Designing a minibinder against ribosomal protein bL9

A protein surface that mixes charged side chains, aromatic rings and exposed backbone poses a chemical problem: a binder must cover the nonpolar parts while finding partners for the polar groups it takes out of water. The site considered here, on the bacterial large ribosomal subunit protein bL9, is such a surface.

Target sequence: MKVIMLQTVKKVGQQGQVLEVSEGYARNFLLPKGYAVEASKGNVKSLDEQKKSEERKKEKELEEAKKFADKITNTSLSMKAKSGEGGKLFGSVTSKDIAELLAKKGIKVDKRKIELSEPIKSLGEYELNVKLYPEINATLKVKISQ

Starting minibinder, 78 residues: GREARKARQRAELNYLKYLVGRETSRKIFAVERKLDLFPEDDESPEVEALHDQVGALNEAWQAFAPLYYARLRRIEAQ

The predicted pose of the binder on its target:
Amino acid sequence: MKVIMLQTVKKVGQQGQVLEVSEGYARNFLLPKGYAVEASKGNVKSLDEQKKSEERKKEKELEEAKKFADKITNTSLSMKAKSGEGGKLFGSVTSKDIAELLAKKGIKVDKRKIELSEPIKSLGEYELNVKLYPEINATLKVKISQ
Amino acid sequence: GREARKARQRAELNYLKYLVGRETSRKIFAVERKLDLFPEDDESPEVEALHDQVGALNEAWQAFAPLYYARLRRIEAQ
């Protein structure tokens, strides 16, 4: 009997695998326990289409994240801030401030995805990491001047 | 005749499949009952060996099943 594994059974099969098993094992263990379903032609075809759809969705999401990362990397932010002696800011620049500036340029990024260990307190040029997707990051250039 | 011979050959082949399947299932369930004596998260060498036995029994069935279907096709083609 062919079955589709609904979950991994150690040394027998992995989730999503189609296996030939003895009828007794399927009917008295795998099927009643919900570890597998009978592999009809419709069930196998449906599983294949679902896997293909999920793969296409992930590929599309990854490609969109790469394009967004390129957009951010090619963006340079400039902001003016009041400073005192030695270029020290009277206040500070936070990830919230940077996210708001990005939004003004039509780039919506969650402030929590902008890696900033502490607020910026001096004039200068900074390169910040932005997390967009697992394994996809962008570099954001920020210039803070008077 | 020819059809009576085919019917006898099919019956003999199907009885063999039944015996192999019954024995395979019996052996698997004997191992599964032993596995029931251990916690589900047990990873001892004894538990691993029991899982290996279930795996080997299923692999043996997966090797047998194509032979059955090939033989059945030969009987039908006579």
């Amino acid at each position: 009997m062919k079955v589709i594994m609904l979950q991994t059974v150690k040394k027998v099969g992995q989730q999503g695998q189609v296996l030939e098993v003895s009828e007794g094992y399927a009917r008295n263990f795998l099927l009643p326990k919900g570890y597998a379903v009978e592999a009809s032609k419709g069930n196998v075809k449906s599983l294949d289409e679902q896997k293909k759809s999920e793969e296409r969705k992930k590929e599309k999401e990854l490609e969109e994240a790469k394009k967004f990362a390129d957009k951010i990397t090619n963006t340079s932010l400039s902001m003016k801030a009041k400073s005192g002696e030695g270029g020290k800011l009277f206040g500070s620049v936070t990830s919230k401030d940077i996210a708001e500036l990005l939004a003004k340029k039509g780039i919506k990024v969650d402030k929590r995805k902008i890696e900033l260990s502490e607020p910026i307190k001096s004039l200068g040029e900074y390169e910040l990491n932005v997390k967009l997707y697992p394994e996809i990051n962008a570099t954001l250039k920020v210039k803070i001047s008077q | 005749g020819r059809e009576a011979r085919k019917a006898r050959q099919r019956a003999e082949l199907n009885y063999l499949k039944y015996l192999v399947g019954r024995e395979t299932s019996r052996k698997i369930f004997a191992v599964e009952r032993k596995l029931d004596l251990f916690p589900e998260d047990d990873e001892s060498p004894e538990v691993e060996a029991l899982h290996d036995q279930v795996g080997a029994l299923n692999e043996a069935w997966q090797a047998f099943a194509p032979l059955y279907y090939a033989r059945l096709r030969r009987i039908e083609a006579q």

All structures and binding effects described here are predicted by computation, and none has been measured.

The target presents a loop carrying K10, K11 and V12, a strand from L19 to V21, and then S22, which leads into a helical stretch bearing G24, Y25, N28 and F29. The binder's first helix faces that stretch, while its second runs mainly along the loop and strand. The starting minibinder serves as the best design so far until a variant improves on it.

1. Incorporating F29P and W61Y is predicted to reduce affinity. Beforehand, binder F29 rests against target G24, N28 and F29, while binder W61 covers target E20 to S22 and hydrogen-bonds to the V21 backbone. The variant cannot be placed reliably on the target. Proline may distort the first helix, and tyrosine may not replace the larger indole, but the effects cannot be separated.

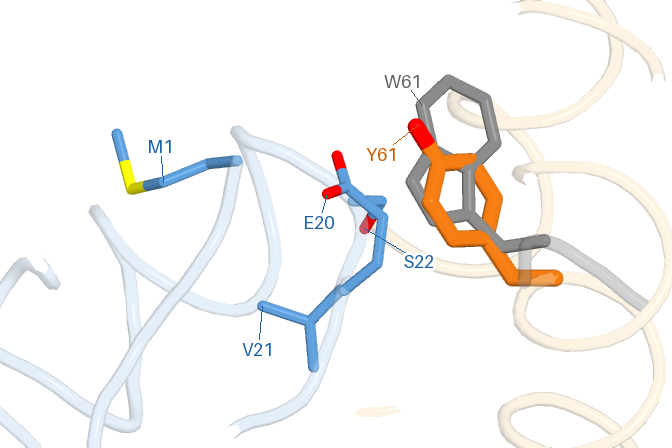
Binder edit W61Y near target E20, V21 and S22, with the old side chain gray, the new one orange and target residues blue. Dashes in these pictures mark polar contacts in a single prediction; the text follows the consensus of the predictions, so the two can differ.

2. Applied to this binder, F29E and N58Q are predicted to be detrimental to binding. The edits replace the ring lying against the target helix and a second-helix asparagine that touches target Y25. No dependable binding geometry emerges. Putting a charge against a largely nonpolar patch is a plausible cost, although either edit could contribute.

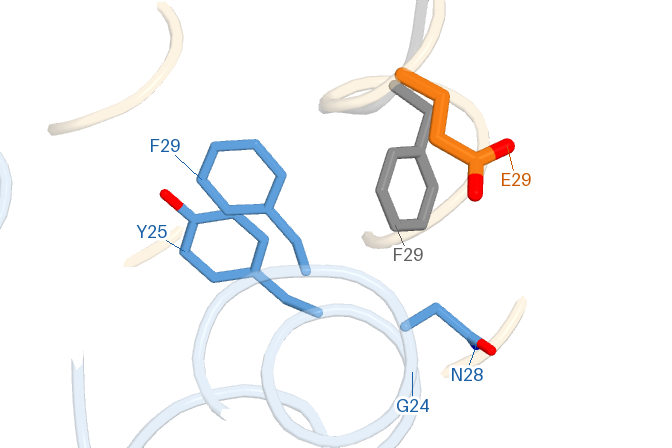
F29E overlaid on the earlier pose, beside target G24, Y25, N28 and F29.

3. For the A65E variant, predicted affinity falls relative to the best design so far. Binder A65, in the second helix, sits against target E20. The variant's placement is uncertain, but a longer, negative side chain would probably crowd and repel that glutamate.

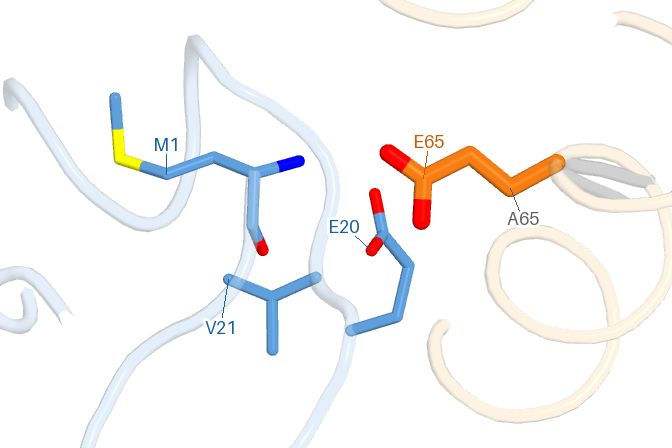
A65E overlaid on the earlier pose, near target M1, E20 and V21.

4. D52Q with V54M yields a binder expected to grip the target less firmly. Binder D52 forms a salt bridge with target K11, and V54 only grazes target V12 and Y25. Glutamine gives up the charge and methionine needs more room. With no reliable model of the complex, both remain possible causes.

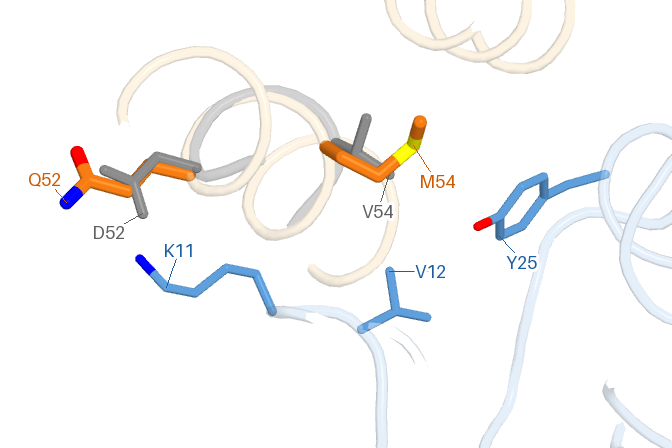
V54M and D52Q overlaid on the earlier pose, with target K11, V12 and Y25.

5. Incorporating E32M and Q62E lowers the computed affinity. Binder E32 lies against target F29, while Q62 contacts target E20 and hydrogen-bonds to its backbone. The new contacts are unresolved. Glutamate lacks the amide donor of glutamine and brings a like charge toward E20, which may outweigh anything methionine offers.

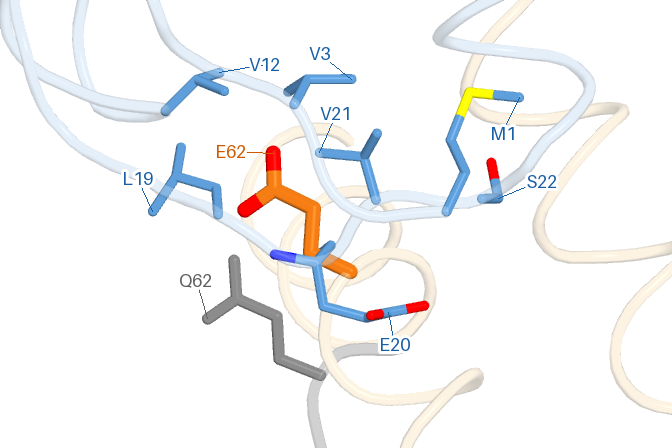
Q62E overlaid on the earlier pose, beside target L19, E20, V21 and S22.

6. Applied together, I28V and P66A are predicted to harm binding. Binder I28 leans on target Y25, whereas P66 has no lasting contact with the target. The variant finds no well-defined position. The shorter valine may cover the ring less well, though replacing proline could also alter the second helix.

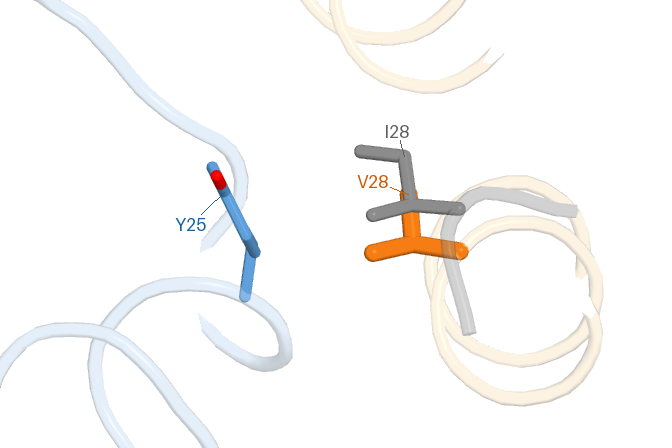
I28V next to target Y25.

7. For the variant with S25V and E48D, modelled affinity falls. Binder S25 touches target G24 and hydrogen-bonds to S22 and the Y25 backbone, while binder E48 forms salt bridges with target K10 and K11. No trustworthy arrangement is obtained, but valine has no hydroxyl to keep those hydrogen bonds, and aspartate may reach the lysines less easily.

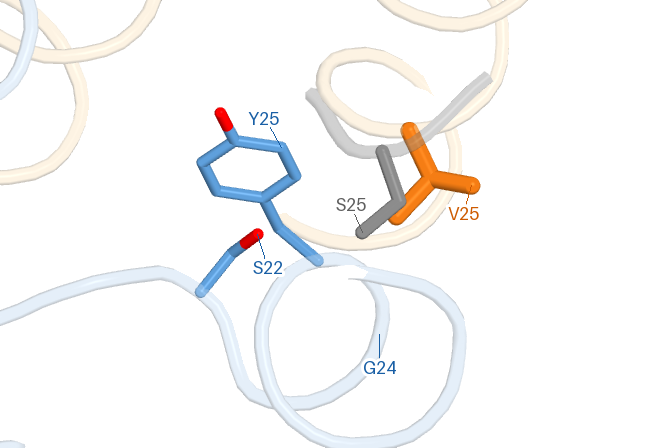
S25V overlaid on the earlier pose, with target S22, G24 and Y25.

8. S25D with Q62E yields a binder predicted to hold the target less firmly. Both edits put carboxylates at hydrogen-bonding positions, one facing the start of the target helix and the other facing target E20. The complex is too uncertain to show the new contacts, and this trial alone cannot divide the blame.

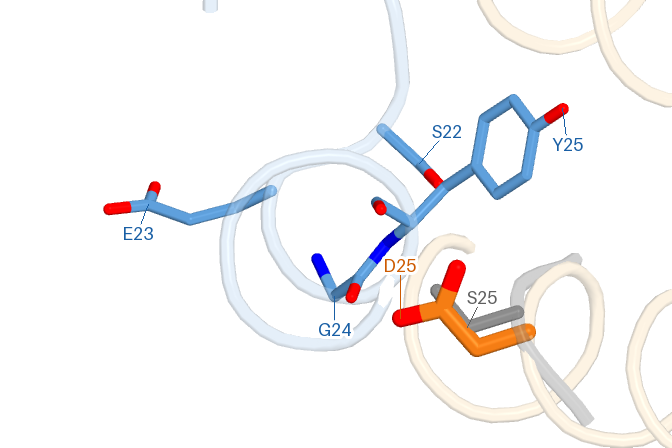
S25D overlaid on the earlier pose, near target S22, E23, G24 and Y25.

9. Incorporating S25D alone is predicted to boost affinity, and the edit is carried forward. Binder D25 keeps the serine's contacts and adds a hydrogen bond to the target G24 backbone. The first turn of a helix exposes backbone NH groups, and a carboxylate is well suited to capping them, which probably explains the gain. The comparison also identifies Q62E as the harmful edit in trial 8.

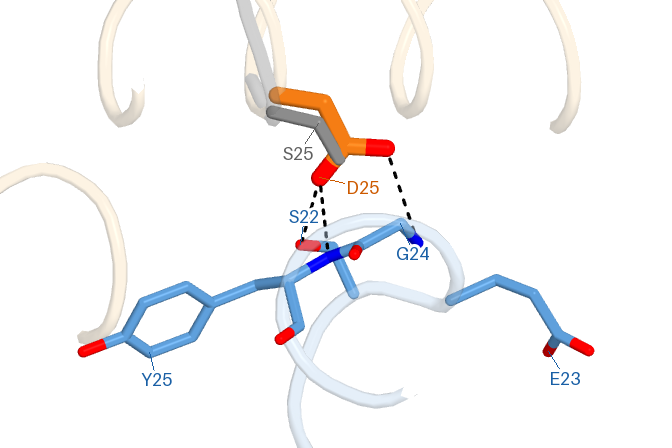
S25D beside target S22, E23, G24 and Y25.

10. Applied to the new best design so far, Q62I is predicted to be strongly detrimental to binding. Isoleucine cannot make the glutamine's hydrogen bond to the target E20 backbone, and the variant has no convincing docked position. Together with Q62E, this suggests that the strand favors a neutral polar partner here.

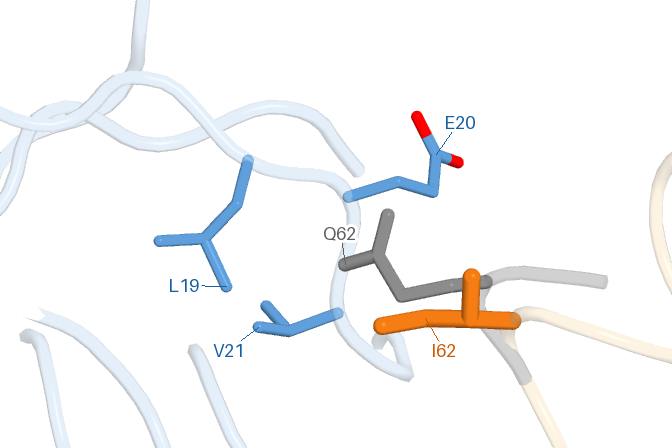
Q62I near target L19, E20 and V21.

11. For the variant with E32Y and E76D, predicted affinity rises sharply, and both edits are kept. Where binder E32 touches only target F29, Y32 lies against both Y25 and F29 of the target and hydrogen-bonds to Y25. A ring tipped with a hydroxyl suits such an aromatic patch. Binder position 76 makes no persistent contact before or after, so tyrosine is the likelier source of the gain, although it is not tested alone.

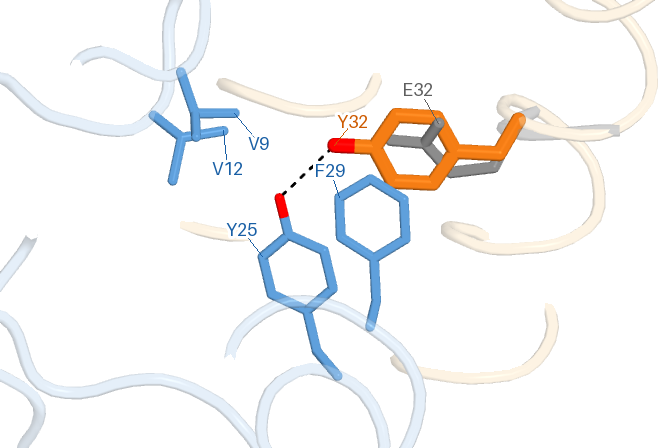
E32Y with target V9, V12, Y25 and F29.

12. F29E yields a binder expected to grip less firmly than the best design so far. Binder F29 now nestles against target G24, Y25, N28 and F29, and glutamate maintains none of these contacts. Separated from its partner in trial 2, the edit is unfavorable by itself, presumably because a charged side chain prefers water to this patch.

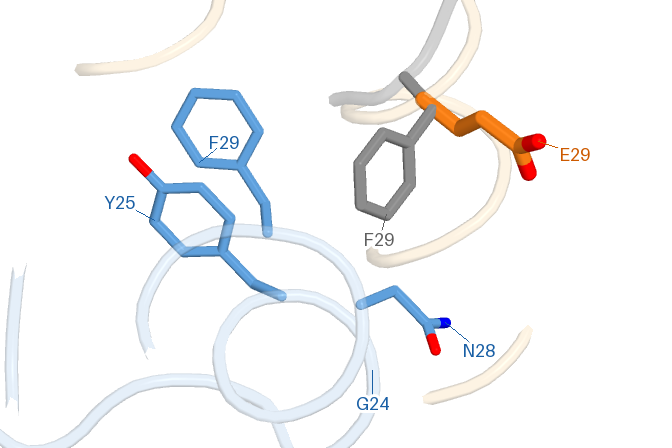
Binder F29E opposite target G24, Y25, N28 and F29.

13. Incorporating Q62I, this time alongside binder Y32 and D76, is predicted to reduce affinity greatly. The glutamine's backbone hydrogen bond and close fit with target E20 give way to a glancing touch. Better contacts on the binder's first helix apparently do not make up for this loss on its second.

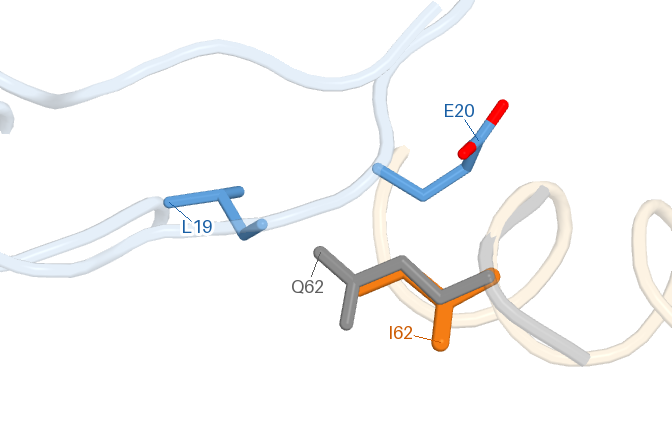
Q62I beside target L19 and E20.

14. Applied to this binder, A4E and V47A are predicted to be roughly neutral for binding, and they are not kept. Position 4, in the first helix, and position 47, in the second, make no sustained contact with the target in either form. That probably explains why the changes in charge and size are tolerated.

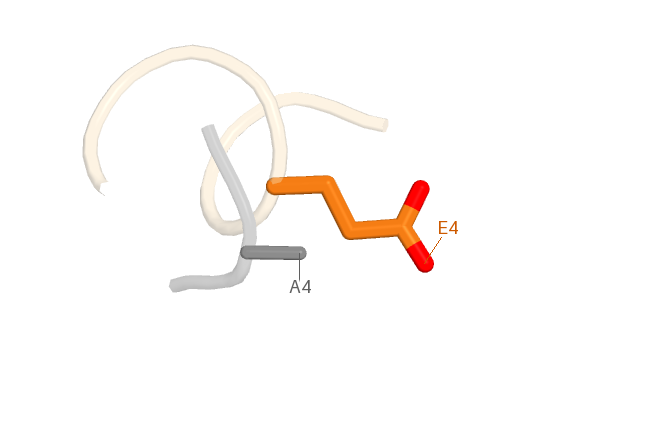
A4E on the binder, with no target residue close enough to be drawn.

15. For the variant with T24Y and E48W, computed affinity falls. Binder T24 merely brushes target S22, whereas Y24 settles against S22 and Y25. Binder W48 still touches target K10 and K11 but loses the glutamate's salt bridges. Elsewhere, binder E43 pairs with target K10, and binder N58 contacts target V12 and hydrogen-bonds to its backbone, while binder D25 loses its bond to the target G24 backbone. The added contacts may be worth less than the charge pairing and helix capping given up.

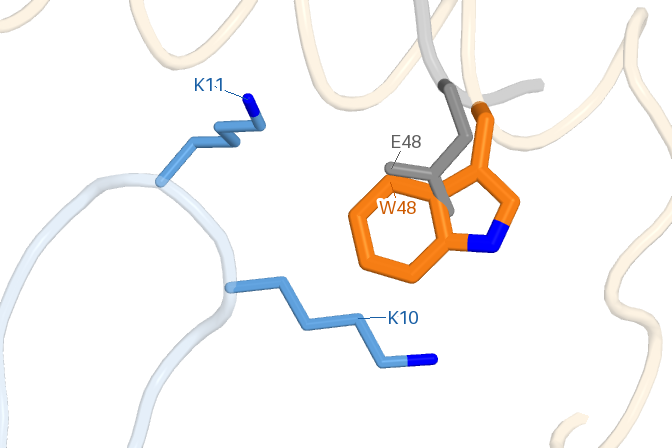
E48W next to target K10 and K11.

16. N58Q with P66A yields a binder predicted to grip more firmly, and both edits are carried forward. Binder N58 touches target Y25, but the longer Q58 instead hydrogen-bonds to the target E20 backbone and rests on V21. Binder position 66 stays out of contact, although alanine may make the helix more regular, so neither edit earns sole credit. Each appears in a losing pair earlier, in trials 2 and 6, which shows that a pair's result need not hold for its members in another setting.

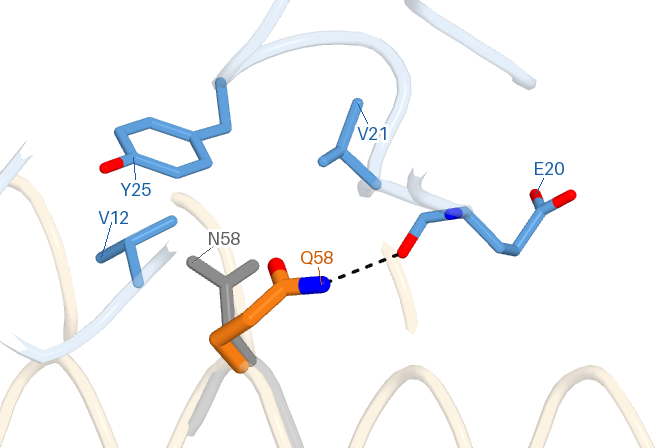
N58Q among target V12, E20, V21 and Y25.

17. Incorporating D25E and F29Y is expected to reduce affinity. Binder E25 still touches target G24 and gains a hydrogen bond to N28, but loses those to S22 and the G24 and Y25 backbone. Binder Y29 retains contact only with target F29. The extra methylene may carry the carboxylate past the capping position, and the added hydroxyl may displace the ring, though their separate costs are unknown.

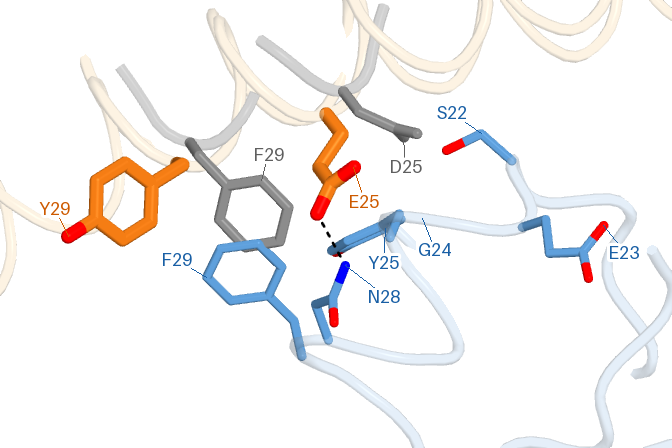
D25E and F29Y with target S22, G24, Y25, N28 and F29.

The best design overall comes from trial 16 and carries S25D, E32Y, N58Q, P66A and E76D. It is predicted to bind far better than the starting minibinder, and its interface is modelled with confidence.

Final sequence: GREARKARQRAELNYLKYLVGRETDRKIFAVYRKLDLFPEDDESPEVEALHDQVGALQEAWQAFAALYYARLRRIDAQ

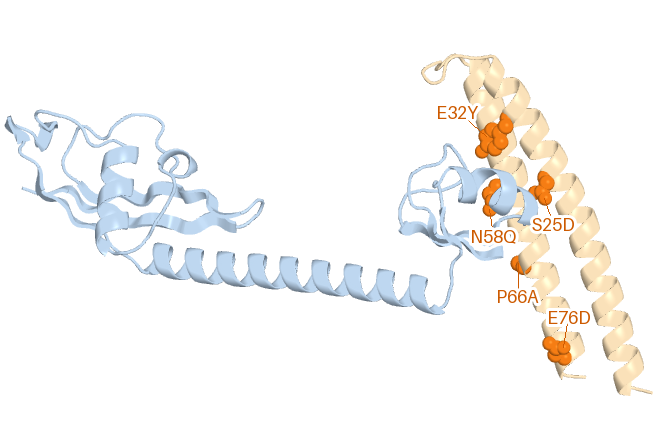
The final complex, with the target pale blue, the binder pale orange and side chains that differ from the start as orange spheres.

On the binder's first helix, the predictions favor a short carboxylate, D25, to meet target S22 and the backbone at the start of the target helix. Beside it they favor nonpolar and aromatic side chains: I28 against target Y25, phenylalanine at 29 across the helical patch, and tyrosine at 32 against target Y25 and F29.

On the second helix, they favor acidic E48 and D52, which both pair with target K11 in the final model, while H51 lies against target K10. Along the target strand they favor W61, a small residue at 65, and glutamines at 58 and 62. In the final model Q58 makes the hydrogen bond to the target E20 backbone, and Q62 remains nestled against that residue.

The clearest things to avoid are glutamate at binder positions 29, 62 and 65, and isoleucine at 62. Overall, the predictions favor negative charge facing the target's lysines and the start of its helix, neutral hydrogen-bonding groups along its strand, and rings against its aromatic patch.